Q: What is the target?

A: It is the G8 domain of human cell migration-inducing and hyaluronan-binding protein. All structures and binding effects discussed here are computed, not measured.

Q: Here is the target: QPWNPGHDQDHHVHIGQGKTLLLTSSATVYSIHISEGGKLVIKDHDEPIVLRTRHILIDNGGELHAGSALCPFQGNFTIILYGRADEGIQPDPYYGLKYIGVGKGGALELHGQKKLSWTFLNK

And here is the starting nanobody: DVQLVESGGGLVQPGGSLRLSCAASGFTFSRKDMGWFRQAPGKEREFIGAINRSGSPRYYAVSEKGRFTISRDNSKNTLYLQMNSLRPEDTAVYYCAANRIPGLIDLDGANYYWGQGTLVTVSS

Predicted structure:
């Protein structure tokens, strides 16, 4: 695969085909799509992790995990959705311009410290 | 052109130590997460560990826990792997790798640009 260093904001990340990717430090990408059994797992450690992306779509068996019920996430994980409306980017008809969308068959699993209440997300 | 050139491989006895270097060029080294992989004869490539752009190690393979140390010198565009307490099963070609998308680790290596490798042989 060609590699284009210095263009991190141009990367469209698709995680599918049952593949698991680990987010282990802060990242900036254009977009994230998790589907087809793919998983994005946020690695828990003592440094904060900031994920910057225009949007995240999770559908068709895709999953995003920060912690688990047995091993709640202890660190600091932040998602920043970036981009301005005047950049000419076509919004998604259901989710708009900046979103975390959990579509059919997707799962978003956030298991924080004891103070975090958990709400099951279905879309 | 992106180039990653590994060096420092060689023959070492069990229990010994070896320090690998990787010279990087063709990209802004200080903005990229880096990693090491290895491939033993007849086996799939194995992810060893990763270090973020600021020099903090972020991942080590379970089998290498405590024996290997990844470091970098951004002023020299160089990545290092210090390997201690080497065992015959550490015999492999060791690859320097630049993460195409910093922060995201694909343990199968698909999101990395690879060097040519340096051979480490651990034998009596």
């Amino acid at each position: 695969q060609p590699w284009n260093p210095g263009h991190d904001q141009d990367h469209h990340v698709h995680i599918g085909q049952g593949k698991t990717l680990l987010l282990t430090s802060s990242a900036t990408v254009y977009s994230i799509h998790i589907s087809e059994g793919g998983k994005l797992v946020i690695k828990d450690h003592d440094e904060p992790i900031v994920l910057r992306t225009r949007h995240i779509l999770i559908d068709n068996g895709g999953e995003l995990h920060a912690g688990s019920a047995l091993c709640p996430f202890q660190g600091n994980f932040t998602i920043i959705l970036y981009g301005r409306a005047d950049e000419g980017i076509q919004p998604d008809p259901y989710y708009g311009l900046k979103y975390i969308g959990v579509g059919k068959g997707g799962a978003l699993e956030l298991h924080g410290q004891k103070k975090l209440s958990w709400t099951f997300l279905n879309k | 052109d992106v180039q990653l050139v590994e060096s420092g491989g060689g023959l070492v006895q069990p229990g010994g130590s070896l320090r690998l270097s990787c010279a990087a060029s063709g990209f802004t080294f200080s903005r990229k997460d880096m990693g090491w992989f290895r491939q033993a004869p007849g086996k799939e490539r194995e992810f060893i560990g990763a270090i973020n752009r600021s020099g903090s190690p972020r991942y080590y393979a379970v089998s290498e826990k405590g024996r290997f140390t990844i470091s970098r010198d951004n002023s020299k565009n160089t990545l290092y792997l210090q390997m201690n307490s080497l065992r015959p099963e550490d015999t492999a070609v060791y690859y320097c790798a630049a993460n195409r998308i910093p922060g995201l680790i694909d343990l199968d290596g698909a999101n990395y640009y690879w060097g040519q490798g340096t051979l480490v042989t651990v034998s009596s």

Where do they meet?

A: Numbering each chain sequentially, without an antibody scheme, the site includes the target's loop around Trp3 and its stretch from Lys19 to Ser26. Several binder side chains surround Trp3, while CDR3 pairs with the backbone of target Leu22 and Thr24.

Q: Does p.Ile105Leu leave binding unchanged?

A: No, predicted binding goes up. This CDR3 residue keeps its backbone hydrogen bond with target Leu22 and its contact with Thr24, and now also rests against Leu22. Branching farther from the backbone may suit that strand. This mutant becomes the running best.

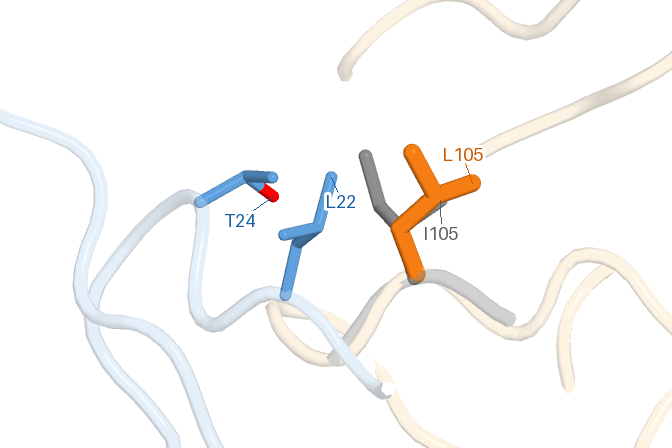
The p.Ile105Leu substitution beside target Leu22 and Thr24, with the old side chain gray, the new orange and target residues blue. Each close-up shows one of several predicted models, with close polar atoms joined by dashes; a bond that most other predictions lack is treated as absent in the text.

Q: Is the p.Lys32Tyr/p.Ile101His/p.Leu105Gly mutant going to bind worse?

A: Yes, far worse in prediction. The original residues touch target Trp3, His11 and Leu22/Thr24 respectively, but the mutant cannot be placed reliably. Glycine removes a packing side chain, though no single substitution can be blamed.

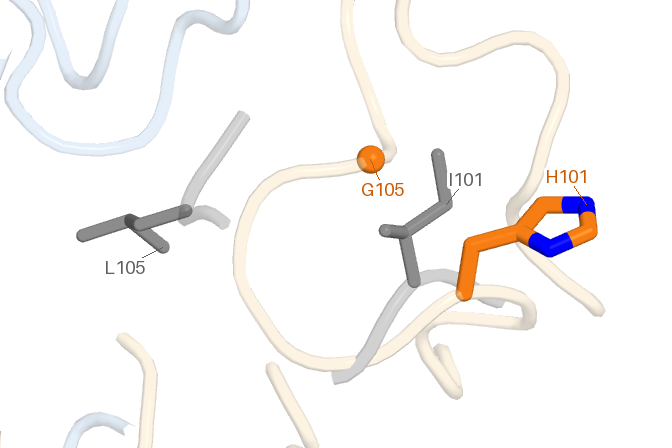
The p.Leu105Gly/p.Ile101His substitutions, with the old binder laid onto the new pose.

Q: Does p.Arg53Lys/p.Asn99Glu/p.Asn111Tyr make the association less stable?

A: Yes, the modelled association is far less stable. Binder Arg53 hydrogen-bonds to target Ser25 and Ser26 beforehand, while neither asparagine has a steady contact. Without a trustworthy mutant structure, the cause is unclear.

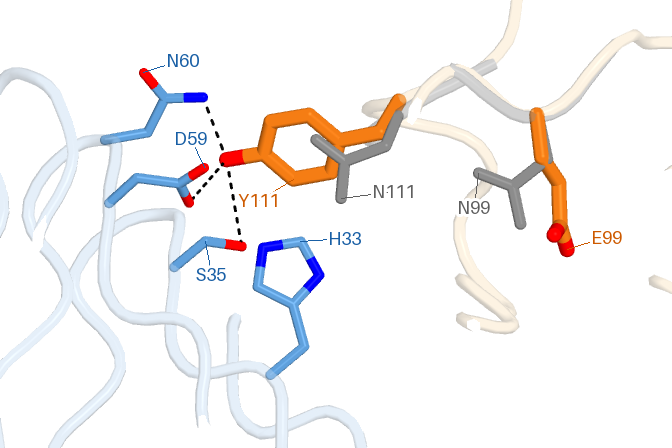
The p.Asn111Tyr/p.Asn99Glu substitutions near target His33, Ser35, Asp59 and Asn60, with the old binder superimposed on the new pose.

Q: Does p.Asn52Thr leave binding unchanged?

A: No, computed binding goes down. In CDR2, Asn52 hydrogen-bonds to target Ser25, whereas threonine makes no lasting contact, perhaps because its reach is shorter. Neighbouring binder Arg53 also loses its bond to target Ser26.

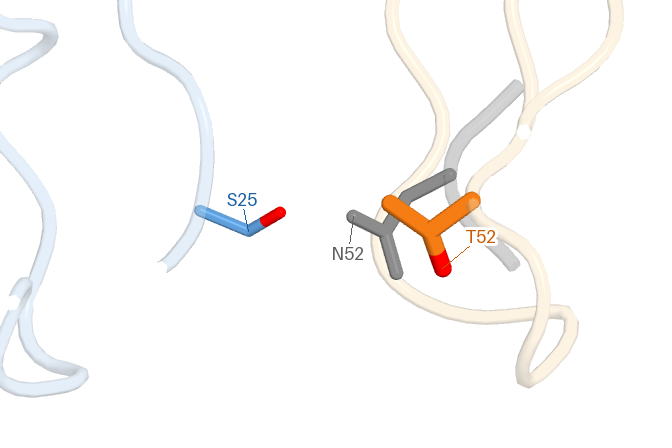
The p.Asn52Thr substitution beside target Ser25.

Q: Is p.Arg53His going to bind worse?

A: Yes, it is predicted to. Histidine loses this CDR2 position's hydrogen bonds to target Ser25 and the Ser26 backbone. Other contacts shift too, so that loss may not be the cause.

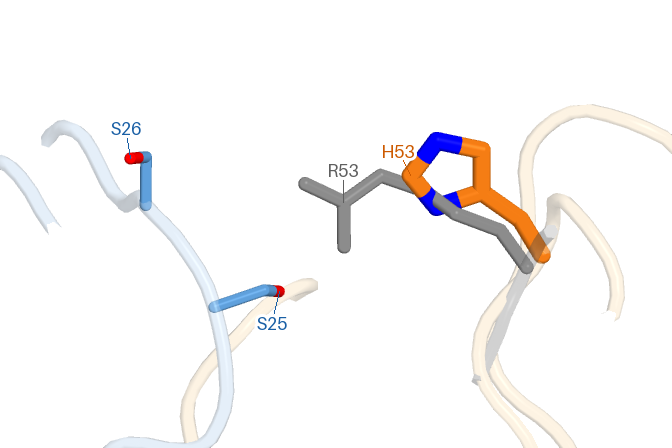
The p.Arg53His substitution beside target Ser25 and Ser26.

Q: Does p.Lys32Arg make the association less stable?

A: No, predicted stability rises. This CDR1 residue stays against target Trp3 and adds a salt bridge to Asp8, while binder Val2 and Phe27 gain contact with target Pro5. Arginine's longer, flat-ended side chain may fit this loop better. It joins Leu105 in the running best.

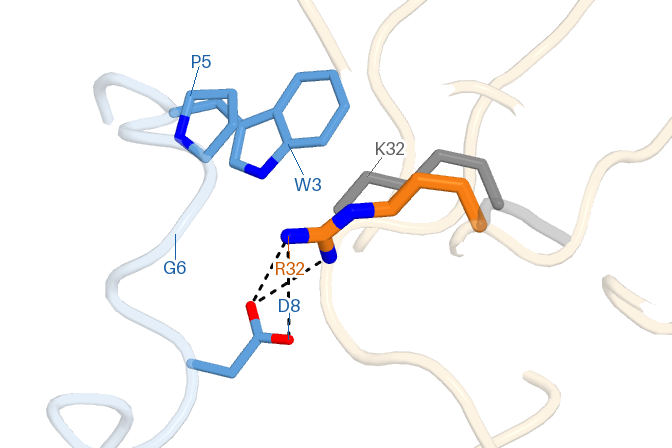
The p.Lys32Arg substitution with target Trp3, Pro5, Gly6 and Asp8.

Q: Does p.Asn99Ser leave binding unchanged?

A: No, modelled binding falls. Either residue at this CDR3 position only grazes target Trp3, so the effect is probably indirect. Despite some new contacts elsewhere, binder Val2, Ala98 and Asp108 lose their packing against target Pro5, Trp3 and Lys19 respectively.

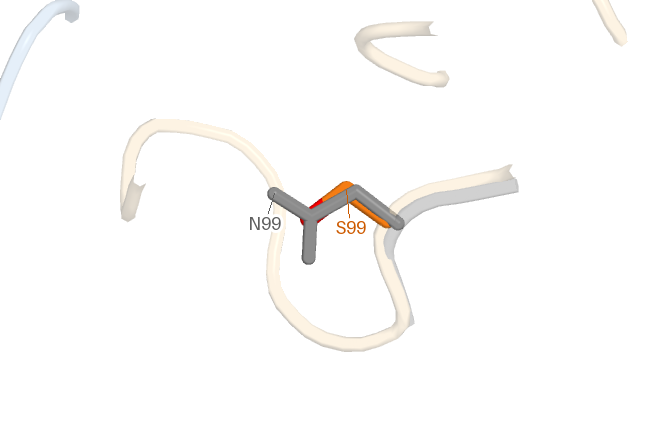
A close-up of p.Asn99Ser.

Q: Is p.Arg53Lys/p.Asp106Ser/p.Ala110Asp going to bind worse?

A: No, it is expected to bind better. Binder Lys53 gives up arginine's hydrogen bonds. In CDR3, Ser106 still touches target Leu21, Asp110 gains a salt bridge to target Lys19, and Leu107 adds backbone pairing with target Thr20. The charge pair plausibly helps, but its contribution is not isolated. All three substitutions carry forward.

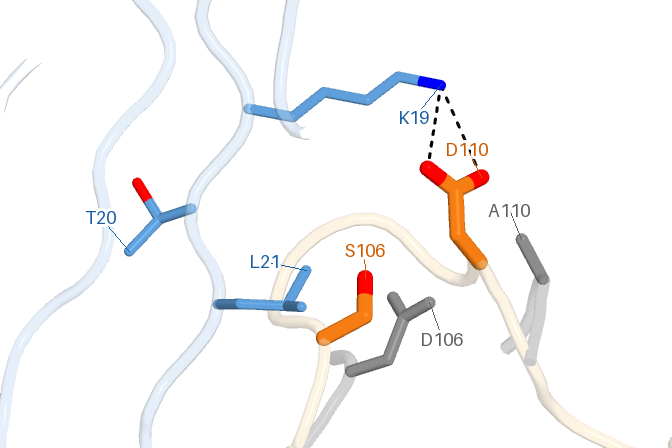
The p.Asp106Ser/p.Ala110Asp substitutions with target Lys19, Thr20 and Leu21.

Q: Does p.Arg32Gln/p.Asp108Glu destabilize the association?

A: Yes, greatly, according to the prediction. Binder Gln32 still meets target Trp3 but lacks arginine's charge. In CDR3, the longer Glu108 loses aspartate's contact with target Lys19 and hydrogen bond to the Thr20 backbone. Either change could be responsible.

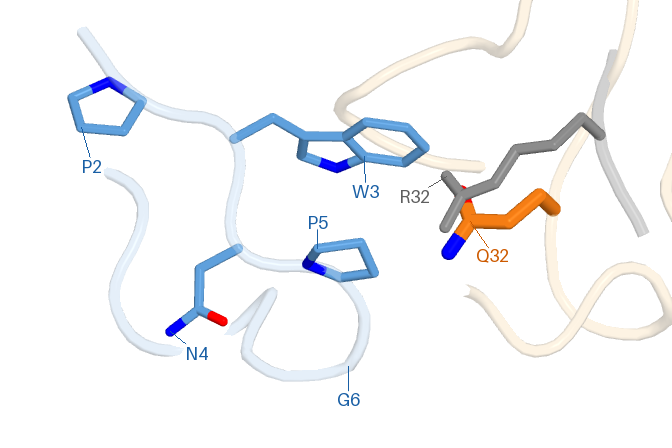
The p.Arg32Gln substitution beside target residues Pro2 through Gly6.

Q: Does p.Phe27Leu/p.Leu105Phe leave binding unchanged?

A: No, predicted binding drops sharply, and no dependable arrangement emerges. Beforehand, CDR1's Phe27 lies against target Trp3, and binder Leu105 lies along target Leu22 and Thr24. Removing one aromatic ring or crowding the strand with another could each hurt.

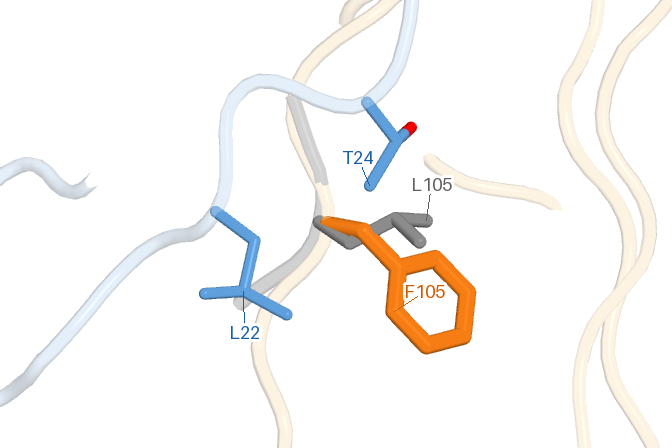
The p.Leu105Phe substitution with target Leu22 and Thr24.

Q: Is p.Asp33Asn going to bind worse?

A: Yes, computed binding is far worse. CDR1's Asp33 only brushes target Thr24 and Ser25, and asparagine gains a hydrogen bond to Thr24. However, binder Leu107 and Asp108 both lose bonds to the target's Thr20 backbone. The local contacts alone do not explain the drop.

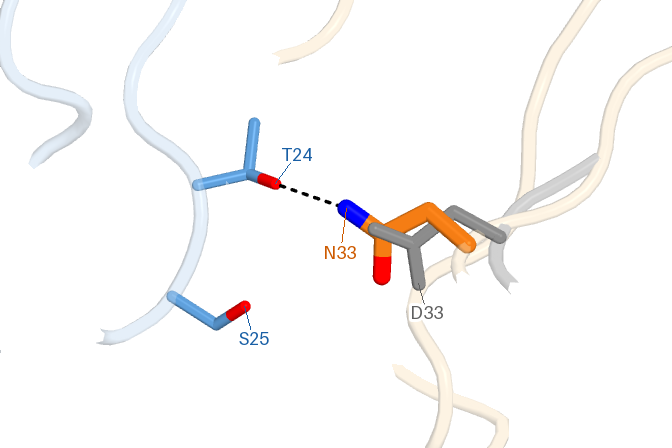
The p.Asp33Asn substitution beside target Thr24 and Ser25.

Q: Does p.Arg31Asp/p.Arg100Gln/p.Asp108Asn make the association less stable?

A: No, predicted stability is about the same, so the running best stays. Binder position 31 has no steady contact either way. Gln100 keeps contact with target Trp3 and bonds through its backbone to His11. Binder Asn108 still touches target Lys19 but loses the Thr20 bond. Gains and losses may cancel.

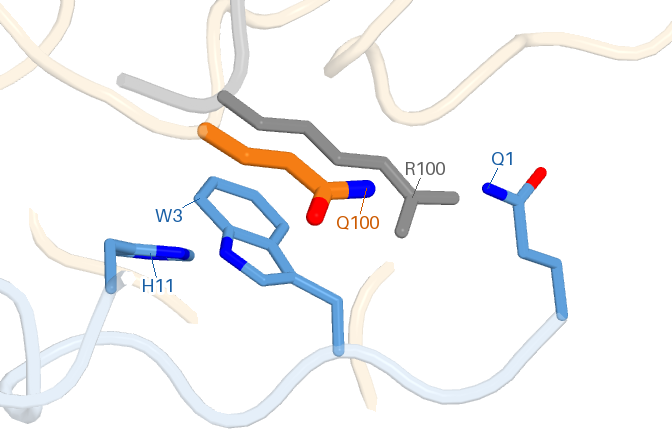
The p.Arg100Gln substitution with target Gln1, Trp3 and His11.

Q: Does p.Asp33Asn/p.Pro57Glu leave binding unchanged?

A: No, modelled binding goes up, and both substitutions enter the running best. Binder Asn33 again bonds to target Thr24. In CDR2, Glu57 skims target Thr24, Lys43 and His45, where proline has no steady contact. Since p.Asp33Asn alone fares badly, p.Pro57Glu makes the difference in this pair. Attraction to target Lys43 or a freer backbone might contribute, but such light contacts settle little.

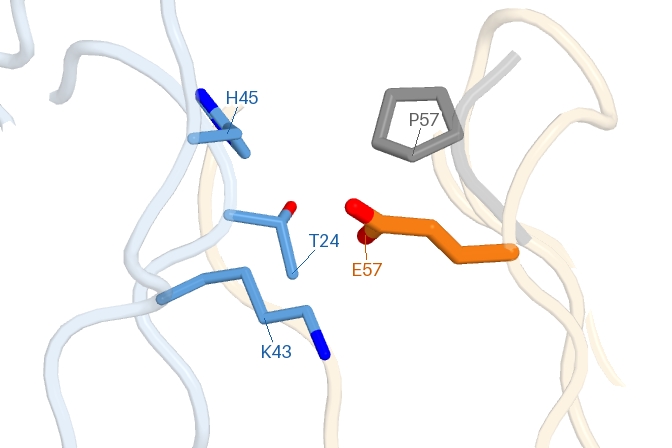
The p.Pro57Glu substitution with target Thr24, Lys43 and His45.

Q: Is p.Arg32Lys going to bind worse?

A: Yes, far worse in prediction. Lysine still touches target Trp3, but binder Val2 and Phe27 lose target Pro5, and binder Arg100 no longer rests on Trp3. These same contacts appear when arginine is introduced, suggesting that it organizes its neighbours.

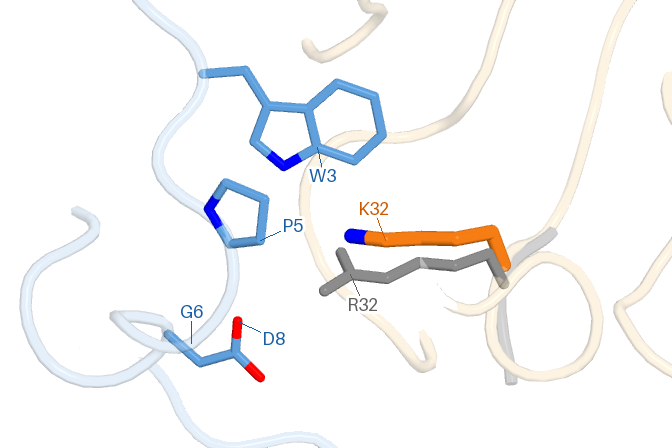
The p.Arg32Lys substitution with target Trp3, Pro5, Gly6 and Asp8.

Q: Does p.Arg32Lys/p.Asn33Asp/p.Asn99Glu make the association less stable?

A: Yes, computed stability falls steeply. Beforehand, binder Arg32 and Asn33 engage target Trp3 and Thr24, with binder Asn99 at Trp3's edge. The mutant's placement is too uncertain to read. Lysine is unfavorable alone, but the other substitutions' shares are unknown.

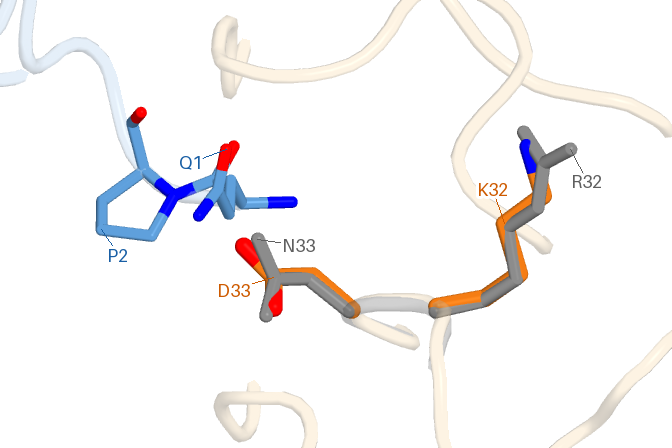
The p.Asn33Asp/p.Arg32Lys substitutions near target Gln1 and Pro2, with the old binder overlaid on the new pose.

Q: Does p.Lys53Arg leave binding unchanged?

A: Yes, predicted binding is about the same, and lysine stays. Both residues merely graze target Ser25. Arginine does not recover its earlier hydrogen bonds, so its role seems to depend on the surrounding sequence.

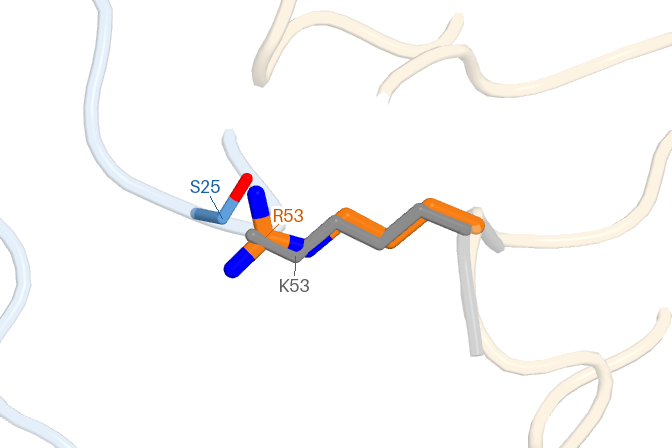
The p.Lys53Arg substitution beside target Ser25.

Q: Is p.Ala98Met/p.Pro102Arg/p.Asp110Glu going to bind worse?

A: No, it is expected to bind about equally, leaving the running best in place. In CDR3, Met98 keeps contact with target Trp3, Arg102 trades packing on target Asp8 for a salt bridge and backbone hydrogen bond, and Glu110 retains the bridge to target Lys19. Binder Val2 and Phe27 lose contact with Trp3, possibly offsetting the gains.

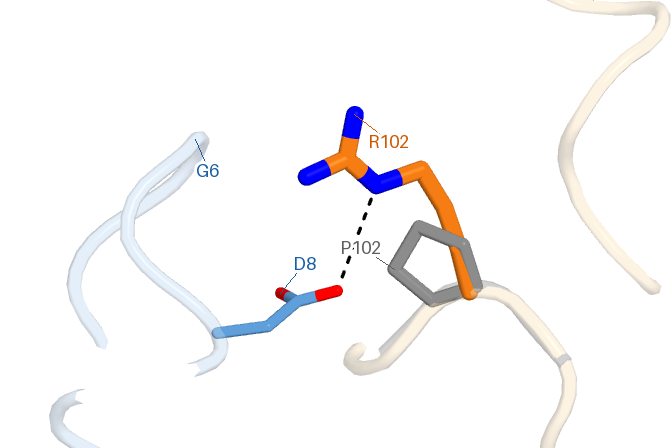
The p.Pro102Arg substitution with target Gly6 and Asp8.

Q: Which design is best overall?

A: The one carrying p.Lys32Arg/p.Asp33Asn/p.Arg53Lys/p.Pro57Glu/p.Ile105Leu/p.Asp106Ser/p.Ala110Asp is predicted to bind far better than the start, with a confidently modelled interface.

Its sequence is: DVQLVESGGGLVQPGGSLRLSCAASGFTFSRRNMGWFRQAPGKEREFIGAINKSGSERYYAVSEKGRFTISRDNSKNTLYLQMNSLRPEDTAVYYCAANRIPGLLSLDGDNYYWGQGTLVTVSS

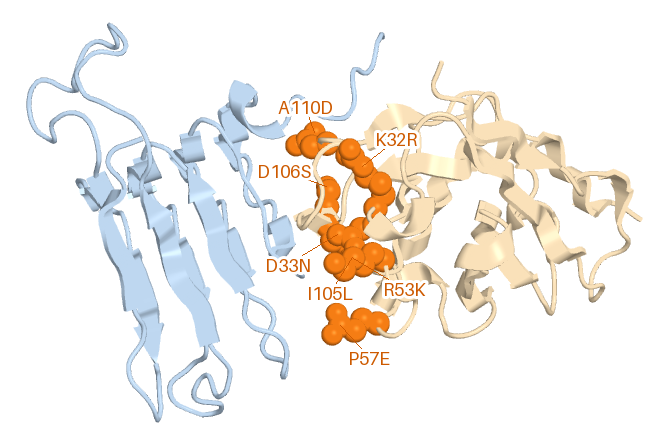
The final complex, with the target pale blue, the binder pale orange and side chains that differ from the start as orange spheres.

Q: What does this target want from a binder?

A: The predictions favor surrounding target Trp3 with nonpolar and flat side chains, supplied by binder Val2, Phe27, Arg32, Ala98, Arg100 and Tyr113. At position 32, lysine is a poor replacement for arginine.

Along the target's Leu21 to Ser25, they favor backbone pairing through binder Gly103 and Leu105, with leucine packing at 104, 105 and 107. An acidic binder residue at 110 complements target Lys19, and binder Asn33, which bonds to target Thr24, is favored when Glu57 accompanies it.

They argue against binder Thr52, His53 and Ser99, and against the combinations containing Glu99, Gly105, Phe105 or Gln32 with Glu108. An added hydrogen bond or salt bridge need not improve predicted binding when contacts elsewhere are lost.